Biochemist: A glutamine on one of the target's strands stands out at this site, with a stretch of the nanobody's CDR3 loop lying against it. The target is the uncharacterized 17.2 kDa protein in the melC2-rnhH intergenic region of Streptomyces lincolnensis.

Its sequence is: MSKVEESIEVGVPVHTAYNQWTQFETFPQFMSGVERIEQRTDTLTHWVTSVNGVHKEFDAEITEQIPDERVAWTTVGGEAEQAGVVTFHRLDDDHTKVMLQMDFHPDSVTEKVGDKLGFVKRQTKGDLERFKKFIEERGQETGGWRGAVI

The starting nanobody is: EVQVVESGGGLVQPGGSLRLSCAASGFISGDRSLFMGWYRQAPGNQHERVAIIFRNGRTYYPDSVKGRFTISRDNAKNTGYLQMNSLKSEDTAVYYCAALGFEEWLNRYWGQGTQVTVSS

Predicted structure:
């Protein structure tokens, strides 16, 4: 398993940043490799991605979700195996640190792990920067889900 | 220190059954284990996940074992089980338990593996 850890500071309250991350179907607006997400249940999503010319579909299940603290998931079917956690850290009333940690498997025995890891790190940081721009320009979230998954 | 230990492997004839156990220990909090999963690897093959169970009891299986394998967990003992029925020669592999935890850092913890051999 390869690991990625990236973080960014965003100029919105923790409530705003967290709520926006619960709006999975909006991710294509700031995540470059995500074509579409369909929320199937409160905890199950279907992802359609296109990354570096590779098209994939997979399902992900929320493993833990705590309002204003974190969202954690893992894939449960389809073309990808990964798990991740995004955490939210209040810096002050108007600033939040967002941290994303993921592990993932290389797709095949011929895949160069080092090259894929570097690409995923850069893409992940870019996605966080686009998230920052998206939420800061709006000033408020598009919606929010405040339930918990323990 | 988090540890994961498998047991229950062995030699069985086609059509037989085995029950694997996975004991996880060393979590500061048992409720910080996000899921448990079973993986297998035969010589020359990649790892294959054959079952996953979440804290809330939700389970997933690939088509290759669906209907034959059942994962369960006892949260009080922090122990998982894989009941394998109607075993085939194709199920011969080393079986590994894995647990995903999040204390401060996301970590996947692996056992050492237990051999399952299906042979007449």
């Amino acid at each position: 398993m390869s690991k990625v850890e990236e973080s960014i500071e965003v100029g919105v309250p923790v409530h705003t940043a967290y709520n926006q991350w619960t709006q999975f179907e909006t991710f294509p607006q700031f995540m470059s490799g995500v074509e579409r997400i369909e929320q199937r249940t409160d905890t199950l999503t279907h992802w359609v991605t296109s990354v570096n010319g590779v098209h994939k579909e997979f399902d992900a299940e929320i493993t833990e979700q705590i309002p204003d603290e974190r969202v954690a998931w893992t894939t449960v079917g389809g073309e990808a195996e990964q798990a991740g956690v995004v955490t939210f850290h209040r810096l002050d009333d108007d600033h939040t640190k967002v941290m994303l940690q993921m592990d993932f498997h290389p797709d095949s025995v011929t895949e160069k792990v080092g090259d894929k890891l570097g690409f995923v790190k850069r893409q992940t940081k870019g996605d966080l920067e686009r998230f920052k721009k998206f939420i800061e320009e709006r000033g408020q979230e598009t919606g929010g889900w405040r339930g918990a998954v323990i | 220190e988090v540890q994961v230990v498998e047991s229950g492997g062995g030699l069985v004839q086609p059509g037989g059954s085995l029950r694997l156990s996975c004991a996880a220990s060393g979590f500061i909090s048992g409720d910080r284990s996000l899921f448990m999963g079973w993986y297998r690897q035969a010589p020359g093959n990649q790892h294959e996940r054959v079952a996953i169970i979440f804290r809330n009891g939700r389970t997933y299986y690939p088509d290759s074992v669906k209907g034959r394998f059942t994962i369960s967990r006892d949260n009080a003992k922090n122990t998982g089980y894989l009941q394998m029925n109607s075993l085939k020669s194709e199920d011969t592999a080393v079986y590994y338990c894995a647990a995903l935890g999040f204390e401060e850092w996301l970590n996947r913890y692996w056992g050492q593996g237990t051999q399952v051999t299906v042979s007449s």

How do they meet?

Structural biologist: All structures and binding effects here are computed, not measured. Numbering is sequential along each chain, with no antibody scheme. That glutamine is target Q101, which hydrogen-bonds to the backbone of binder E104 and L106. Binder F102 and L106 cover a patch around target G84 and V85, while CDR2 faces the target's acidic E61 and E64. Each mutant is compared with its parent, the best design so far.

Biochemist: What do F102D, W105Y and L106Q do together?

Structural biologist: The mutant is predicted to bind far more weakly. In the parent, F102 rests against target R70, V85 and T87, W105 against target E5 and Q101, and L106 against target G84, Q101 and M102. The mutant cannot be placed reliably. Losing nonpolar packing is a plausible cause, though no replacement is isolated.

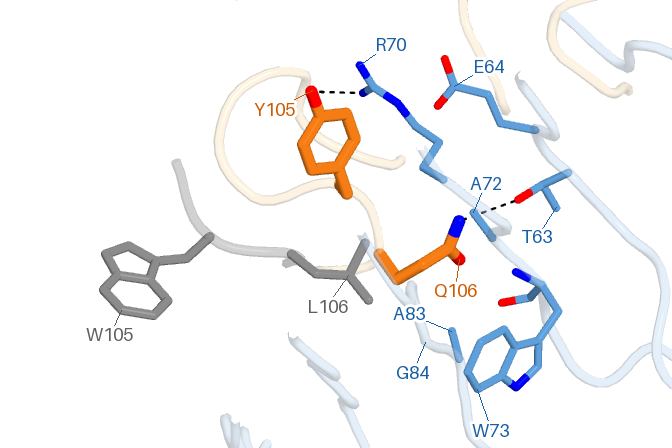
L106Q and W105Y, overlaid in the mutant's pose, with old side chains gray, new ones orange and target residues, including E64, R70 and A83, blue. Throughout, dashed lines are the polar contacts of just the one model drawn; only those that persist from model to model count as bonds in the text.

Biochemist: And S29N, F54L and N107S?

Structural biologist: These come out ahead in the prediction, and the mutant becomes the parent. Binder F54 spreads across target E61, T63, T74 and V76, whereas leucine keeps only E61. S107 just grazes target K3, which the asparagine hydrogen-bonds, and position 29 has no lasting contact either way. Binder Q46 gains target H105 as binder L100 leaves target A83. These contacts do not readily explain the gain.

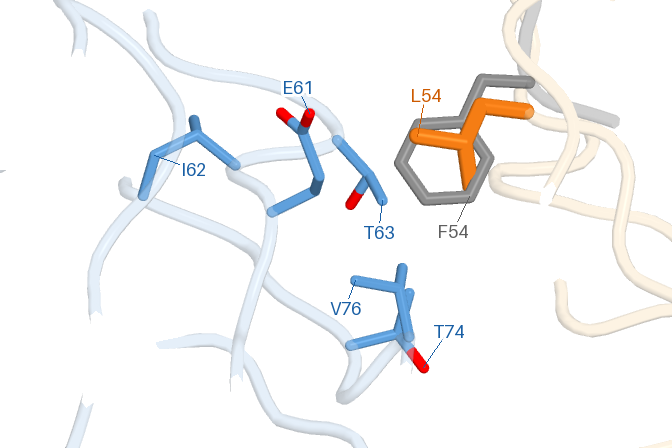
F54L beside target E61, T63, T74 and V76.

Biochemist: What about W105P alone?

Structural biologist: It is predicted to impair binding severely. The tryptophan leans on target E5, while proline only brushes target Q101. Binder L106 also loses target M102, and binder R108 trades target M1 for a salt bridge to target E81. Proline restricts the backbone, so I infer that it unsettles this particular loop sequence.

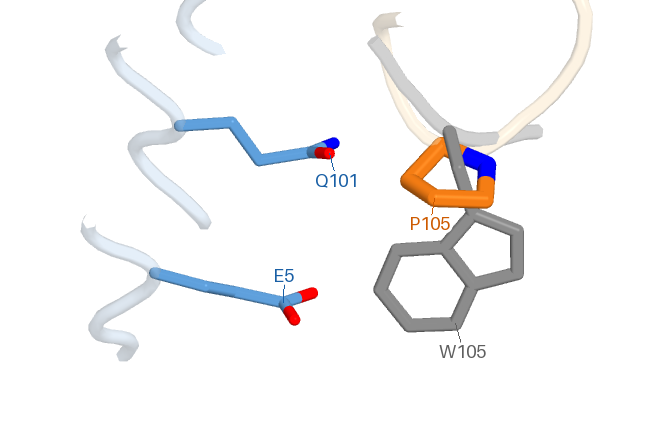
W105P with target E5 and Q101.

Biochemist: How do L54N, R55H and F102D fare?

Structural biologist: They come out far behind in the prediction. The parent has L54 against target E61, R55 salt-bridged to target E64, and F102 on target R70, V85 and T87. The mutant has no dependable pose. Histidine is mostly uncharged and aspartate cannot supply an aromatic face, so either could contribute.

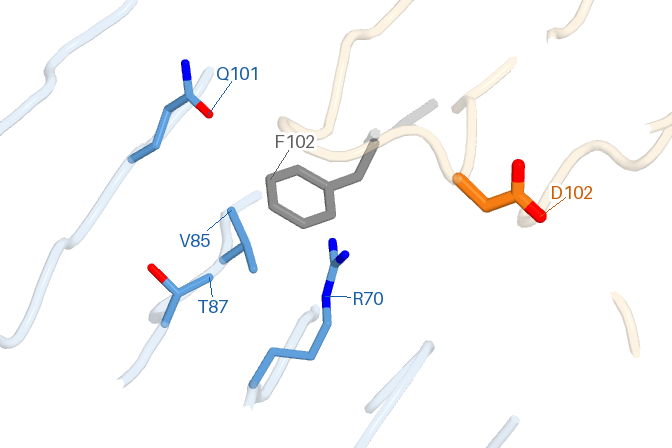
F102D among target R70, V85, T87 and Q101.

Biochemist: What happens with Y60E?

Structural biologist: The mutant is predicted to bind worse. Tyrosine hydrogen-bonds to target E61 and lies against it and V76. Glutamate touches target V76 and G77 but loses that bond, and some packing elsewhere shifts. A negative charge probably suits the neighbourhood of E61 poorly.

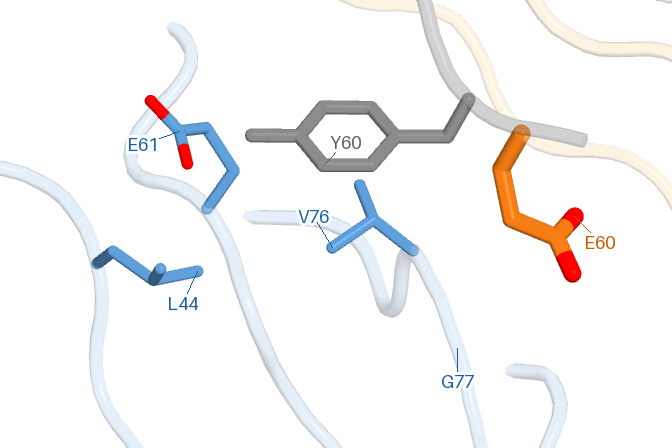
Y60E near target E61, V76 and G77.

Biochemist: And F35A, E104G and W105P?

Structural biologist: Together they are predicted to improve binding slightly, and all are carried forward. A35 retains little of the phenylalanine's contact with target T74, and P105 again gives up target E5. However, G104 makes a backbone hydrogen bond to target Q101, which the parent's E104 hardly reaches. Binder S107 and R108 gain hydrogen bonds to target K3 and D103 respectively, while L106 loses its bond to K3.

The proline's effect therefore depends on its context. A flexible glycine next door may accommodate it, but F35A could also matter.

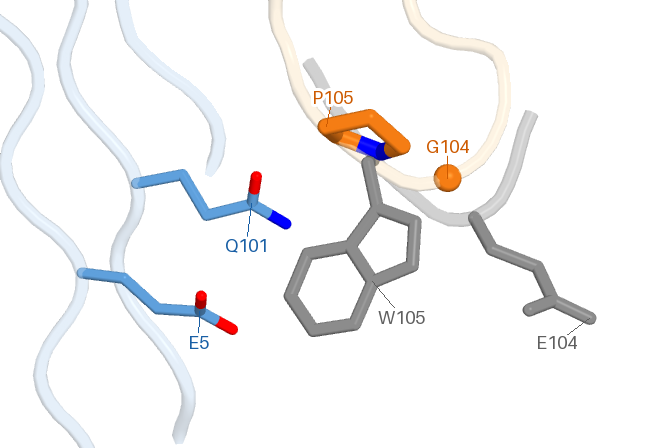
W105P and E104G with target E5 and Q101.

Biochemist: What does L106K do?

Structural biologist: This replacement alone is predicted to impair binding greatly. Leucine nestles among target A83, G84, V85, Q101, M102 and D103, with its backbone bonded to Q101. With lysine, no convincing pose emerges. The likely reading is that this spot needs a well-fitted nonpolar side chain, and burying a charge there is costly.

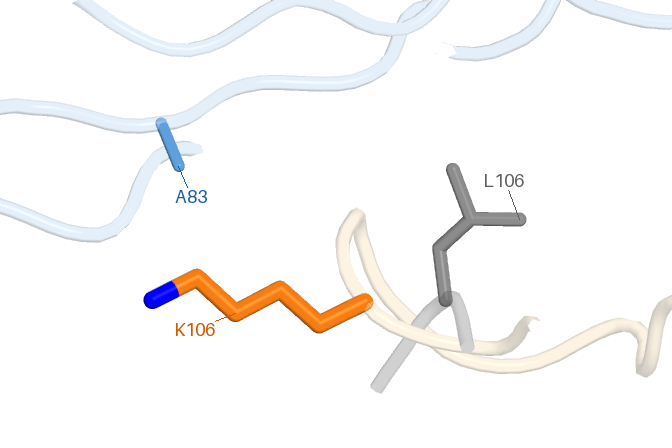
L106K, overlaid in the mutant's pose, with target A83.

Biochemist: And G30P?

Structural biologist: It comes out about level in the prediction, so the parent stays. Neither residue keeps in touch with the target. Elsewhere, binder R32 gains a salt bridge to target E64 but approaches the like-charged target R70, and CDR3 loses some contact with target Q101.

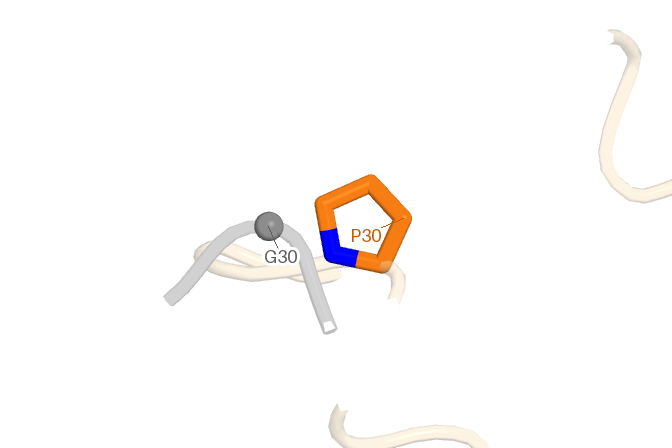
G30P, with no target residue close enough to draw.

Biochemist: What about L34Q, R58Y and L106S?

Structural biologist: That mutant is predicted to bind far worse. In the parent, L34 lies against target E64, R58 hydrogen-bonds to target T43 and pairs with target E61, and L106 sits by target V85. The new contacts cannot be assigned with confidence. Serine is probably too small and polar to stand in for leucine, but the other replacements may share the cost.

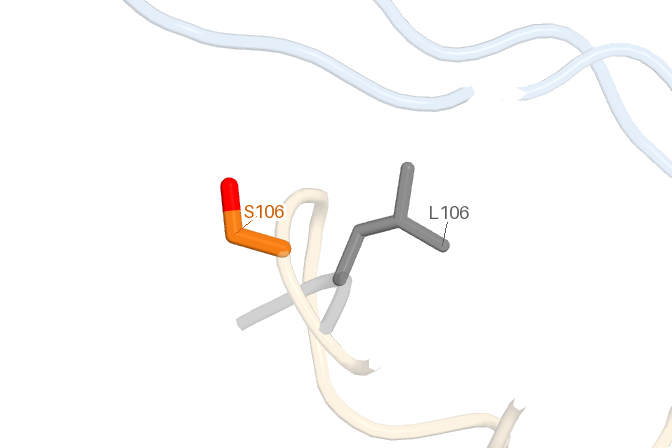
L106S, overlaid in the mutant's pose, with no target residue close enough to draw.

Biochemist: How does G101Y fare?

Structural biologist: It is predicted to bind more tightly and becomes the parent. Neither glycine nor tyrosine at binder position 101 makes a steady target contact. Binder L106 regains its backbone bond to target K3 but loses target M102, and the hydrogen bonds recently gained by S107 and R108 disappear. The tyrosine may shape the loop, but the contacts leave the gain unexplained.

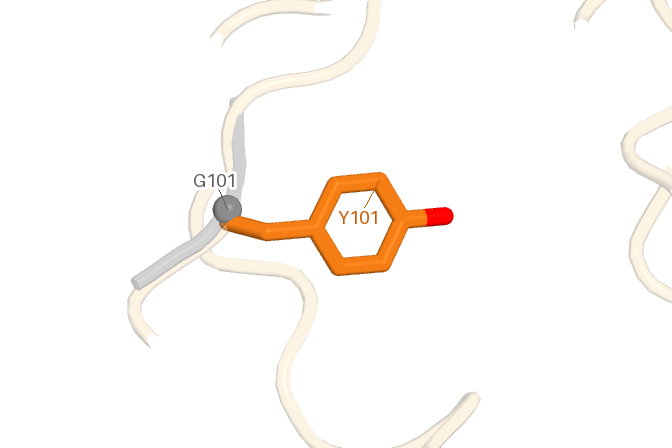
G101Y, with no target residue near enough to show.

Biochemist: And S33I?

Structural biologist: Predicted binding is essentially unchanged, and the parent is kept. Neither side chain engages the target consistently. Binder Q46 gains a hydrogen bond to target D107 and binder R32 again sits near target E64 and R70, while binder L34 and R49 lose contacts.

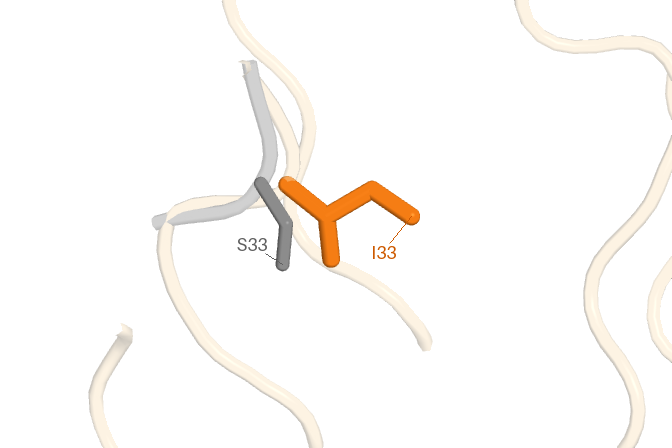
S33I, with no target residue within drawing range.

Biochemist: What do L100S, L106T and R108N do?

Structural biologist: They fall far behind in the prediction. The parent's L100 covers target A83, L106 covers target G84, V85 and Q101, and R108 forms a salt bridge with target D103. The mutant's placement is uncertain. It gives up both nonpolar bulk and a positive charge, and their effects cannot be separated.

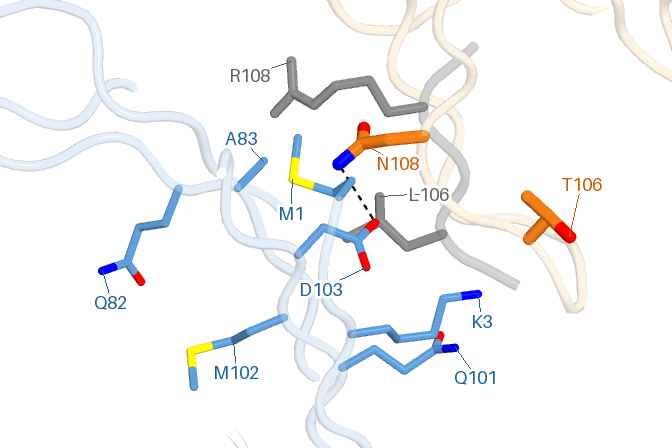
R108N and L106T near target K3, A83, Q101 and D103.

Biochemist: And G30P, G104D and S107N?

Structural biologist: This mutant is predicted to bind much more weakly. In the parent, G104 bonds through its backbone to target Q101, S107 skims target K3, and G30 has no stable contact. There is no trustworthy new pose. G30P is neutral in an earlier parent and N107 occurs in the starting design, so I suspect the loss of glycine beside P105, though nothing isolates it.

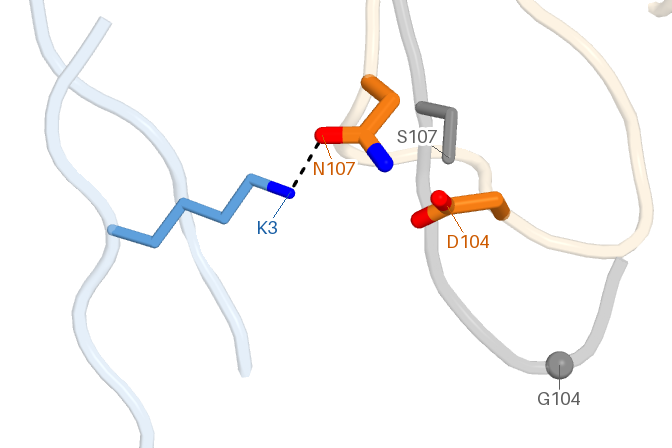
G104D and S107N, overlaid in the mutant's pose, with target K3.

Biochemist: What about L34K, F102Q and L106K?

Structural biologist: They are predicted to impair binding heavily. The parent's L34 meets target E64, while F102 and L106 share target V85. The mutant settles into no clear arrangement. L106K is very costly alone in an earlier parent and could suffice here, so this says little about the other replacements.

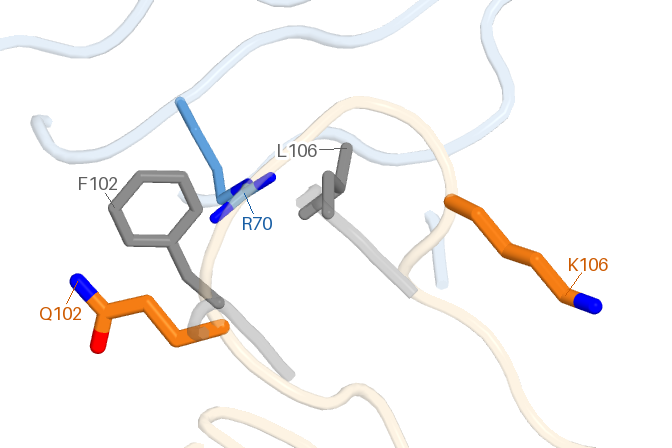
L106K and F102Q, overlaid in the mutant's pose, with target R70.

Biochemist: How do L34Q, L54H and L100Y compare?

Structural biologist: The mutant is predicted to bind much worse. Those leucines rest on target E64, E61 and A83 respectively, and the positions of their replacements are unresolved. Leucine can lie along the carbon stem of a glutamate, so a polar substitute need not help, and tyrosine may crowd A83. Both ideas are inferences.

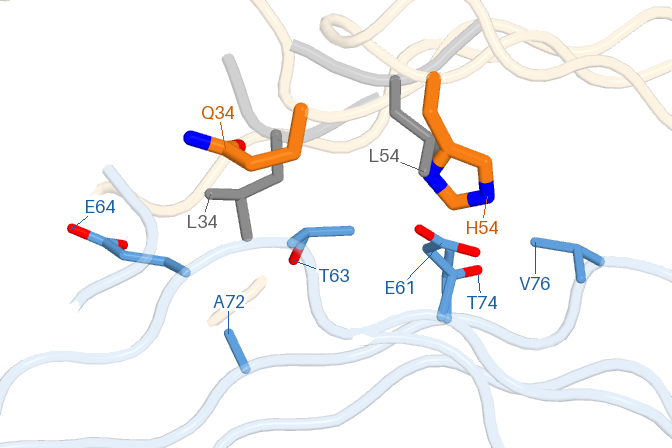
L54H and L34Q near target E61, T63, E64 and T74.

Biochemist: And Y60V, G104T and L106I?

Structural biologist: They come out far behind in the prediction. V60 keeps target V76 but loses the tyrosine's hydrogen bond to target E61. T104 loses the backbone bond to target Q101. I106 preserves the leucine's packing and its bond to Q101, though not the one to target K3. Binder R49 also loses its bonds to the backbone of target T75 and V76. Lost hydrogen bonding may explain the result, without singling out a replacement.

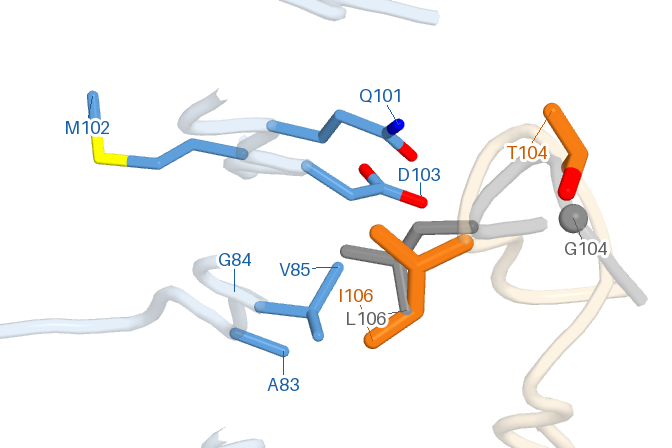
L106I and G104T with target G84, V85 and Q101.

Biochemist: Which design is best overall?

Structural biologist: The parent carrying S29N, F35A, F54L, G101Y, E104G, W105P and N107S. It is predicted to bind far better than the start, with a confidently modelled interface.

Its sequence is: EVQVVESGGGLVQPGGSLRLSCAASGFINGDRSLAMGWYRQAPGNQHERVAIILRNGRTYYPDSVKGRFTISRDNAKNTGYLQMNSLKSEDTAVYYCAALYFEGPLSRYWGQGTQVTVSS

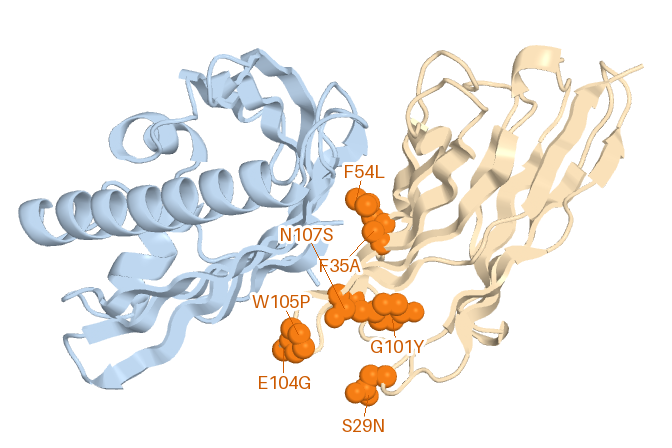
The whole final complex, with the target pale blue, the binder pale orange and side chains that differ from the start as orange spheres.

Biochemist: So what does this target want from a binder?

Structural biologist: The predictions favor leucine at binder position 106, against target G84, V85 and Q101, with backbone bonds from G104 and L106 to that glutamine. Binder L100 and F102 extend the nonpolar cover, although their evidence comes only from combined replacements. Tyrosine is preferred to glycine at binder position 101, apparently for indirect reasons.

Around that patch, the favored design meets the target's acids with hydrogen-bond donors and positive charges: binder Y60 and R58 at target E61, R55 at target E64, Y39 and R49 at target E81, and R108 at target D103. Of these, only Y60 is tested alone.

The predictions disfavor lysine at binder position 106, glutamate at 60, and P105 without G104 beside it. Every mutant with a polar residue at 102 or 106 also comes out far behind in the prediction.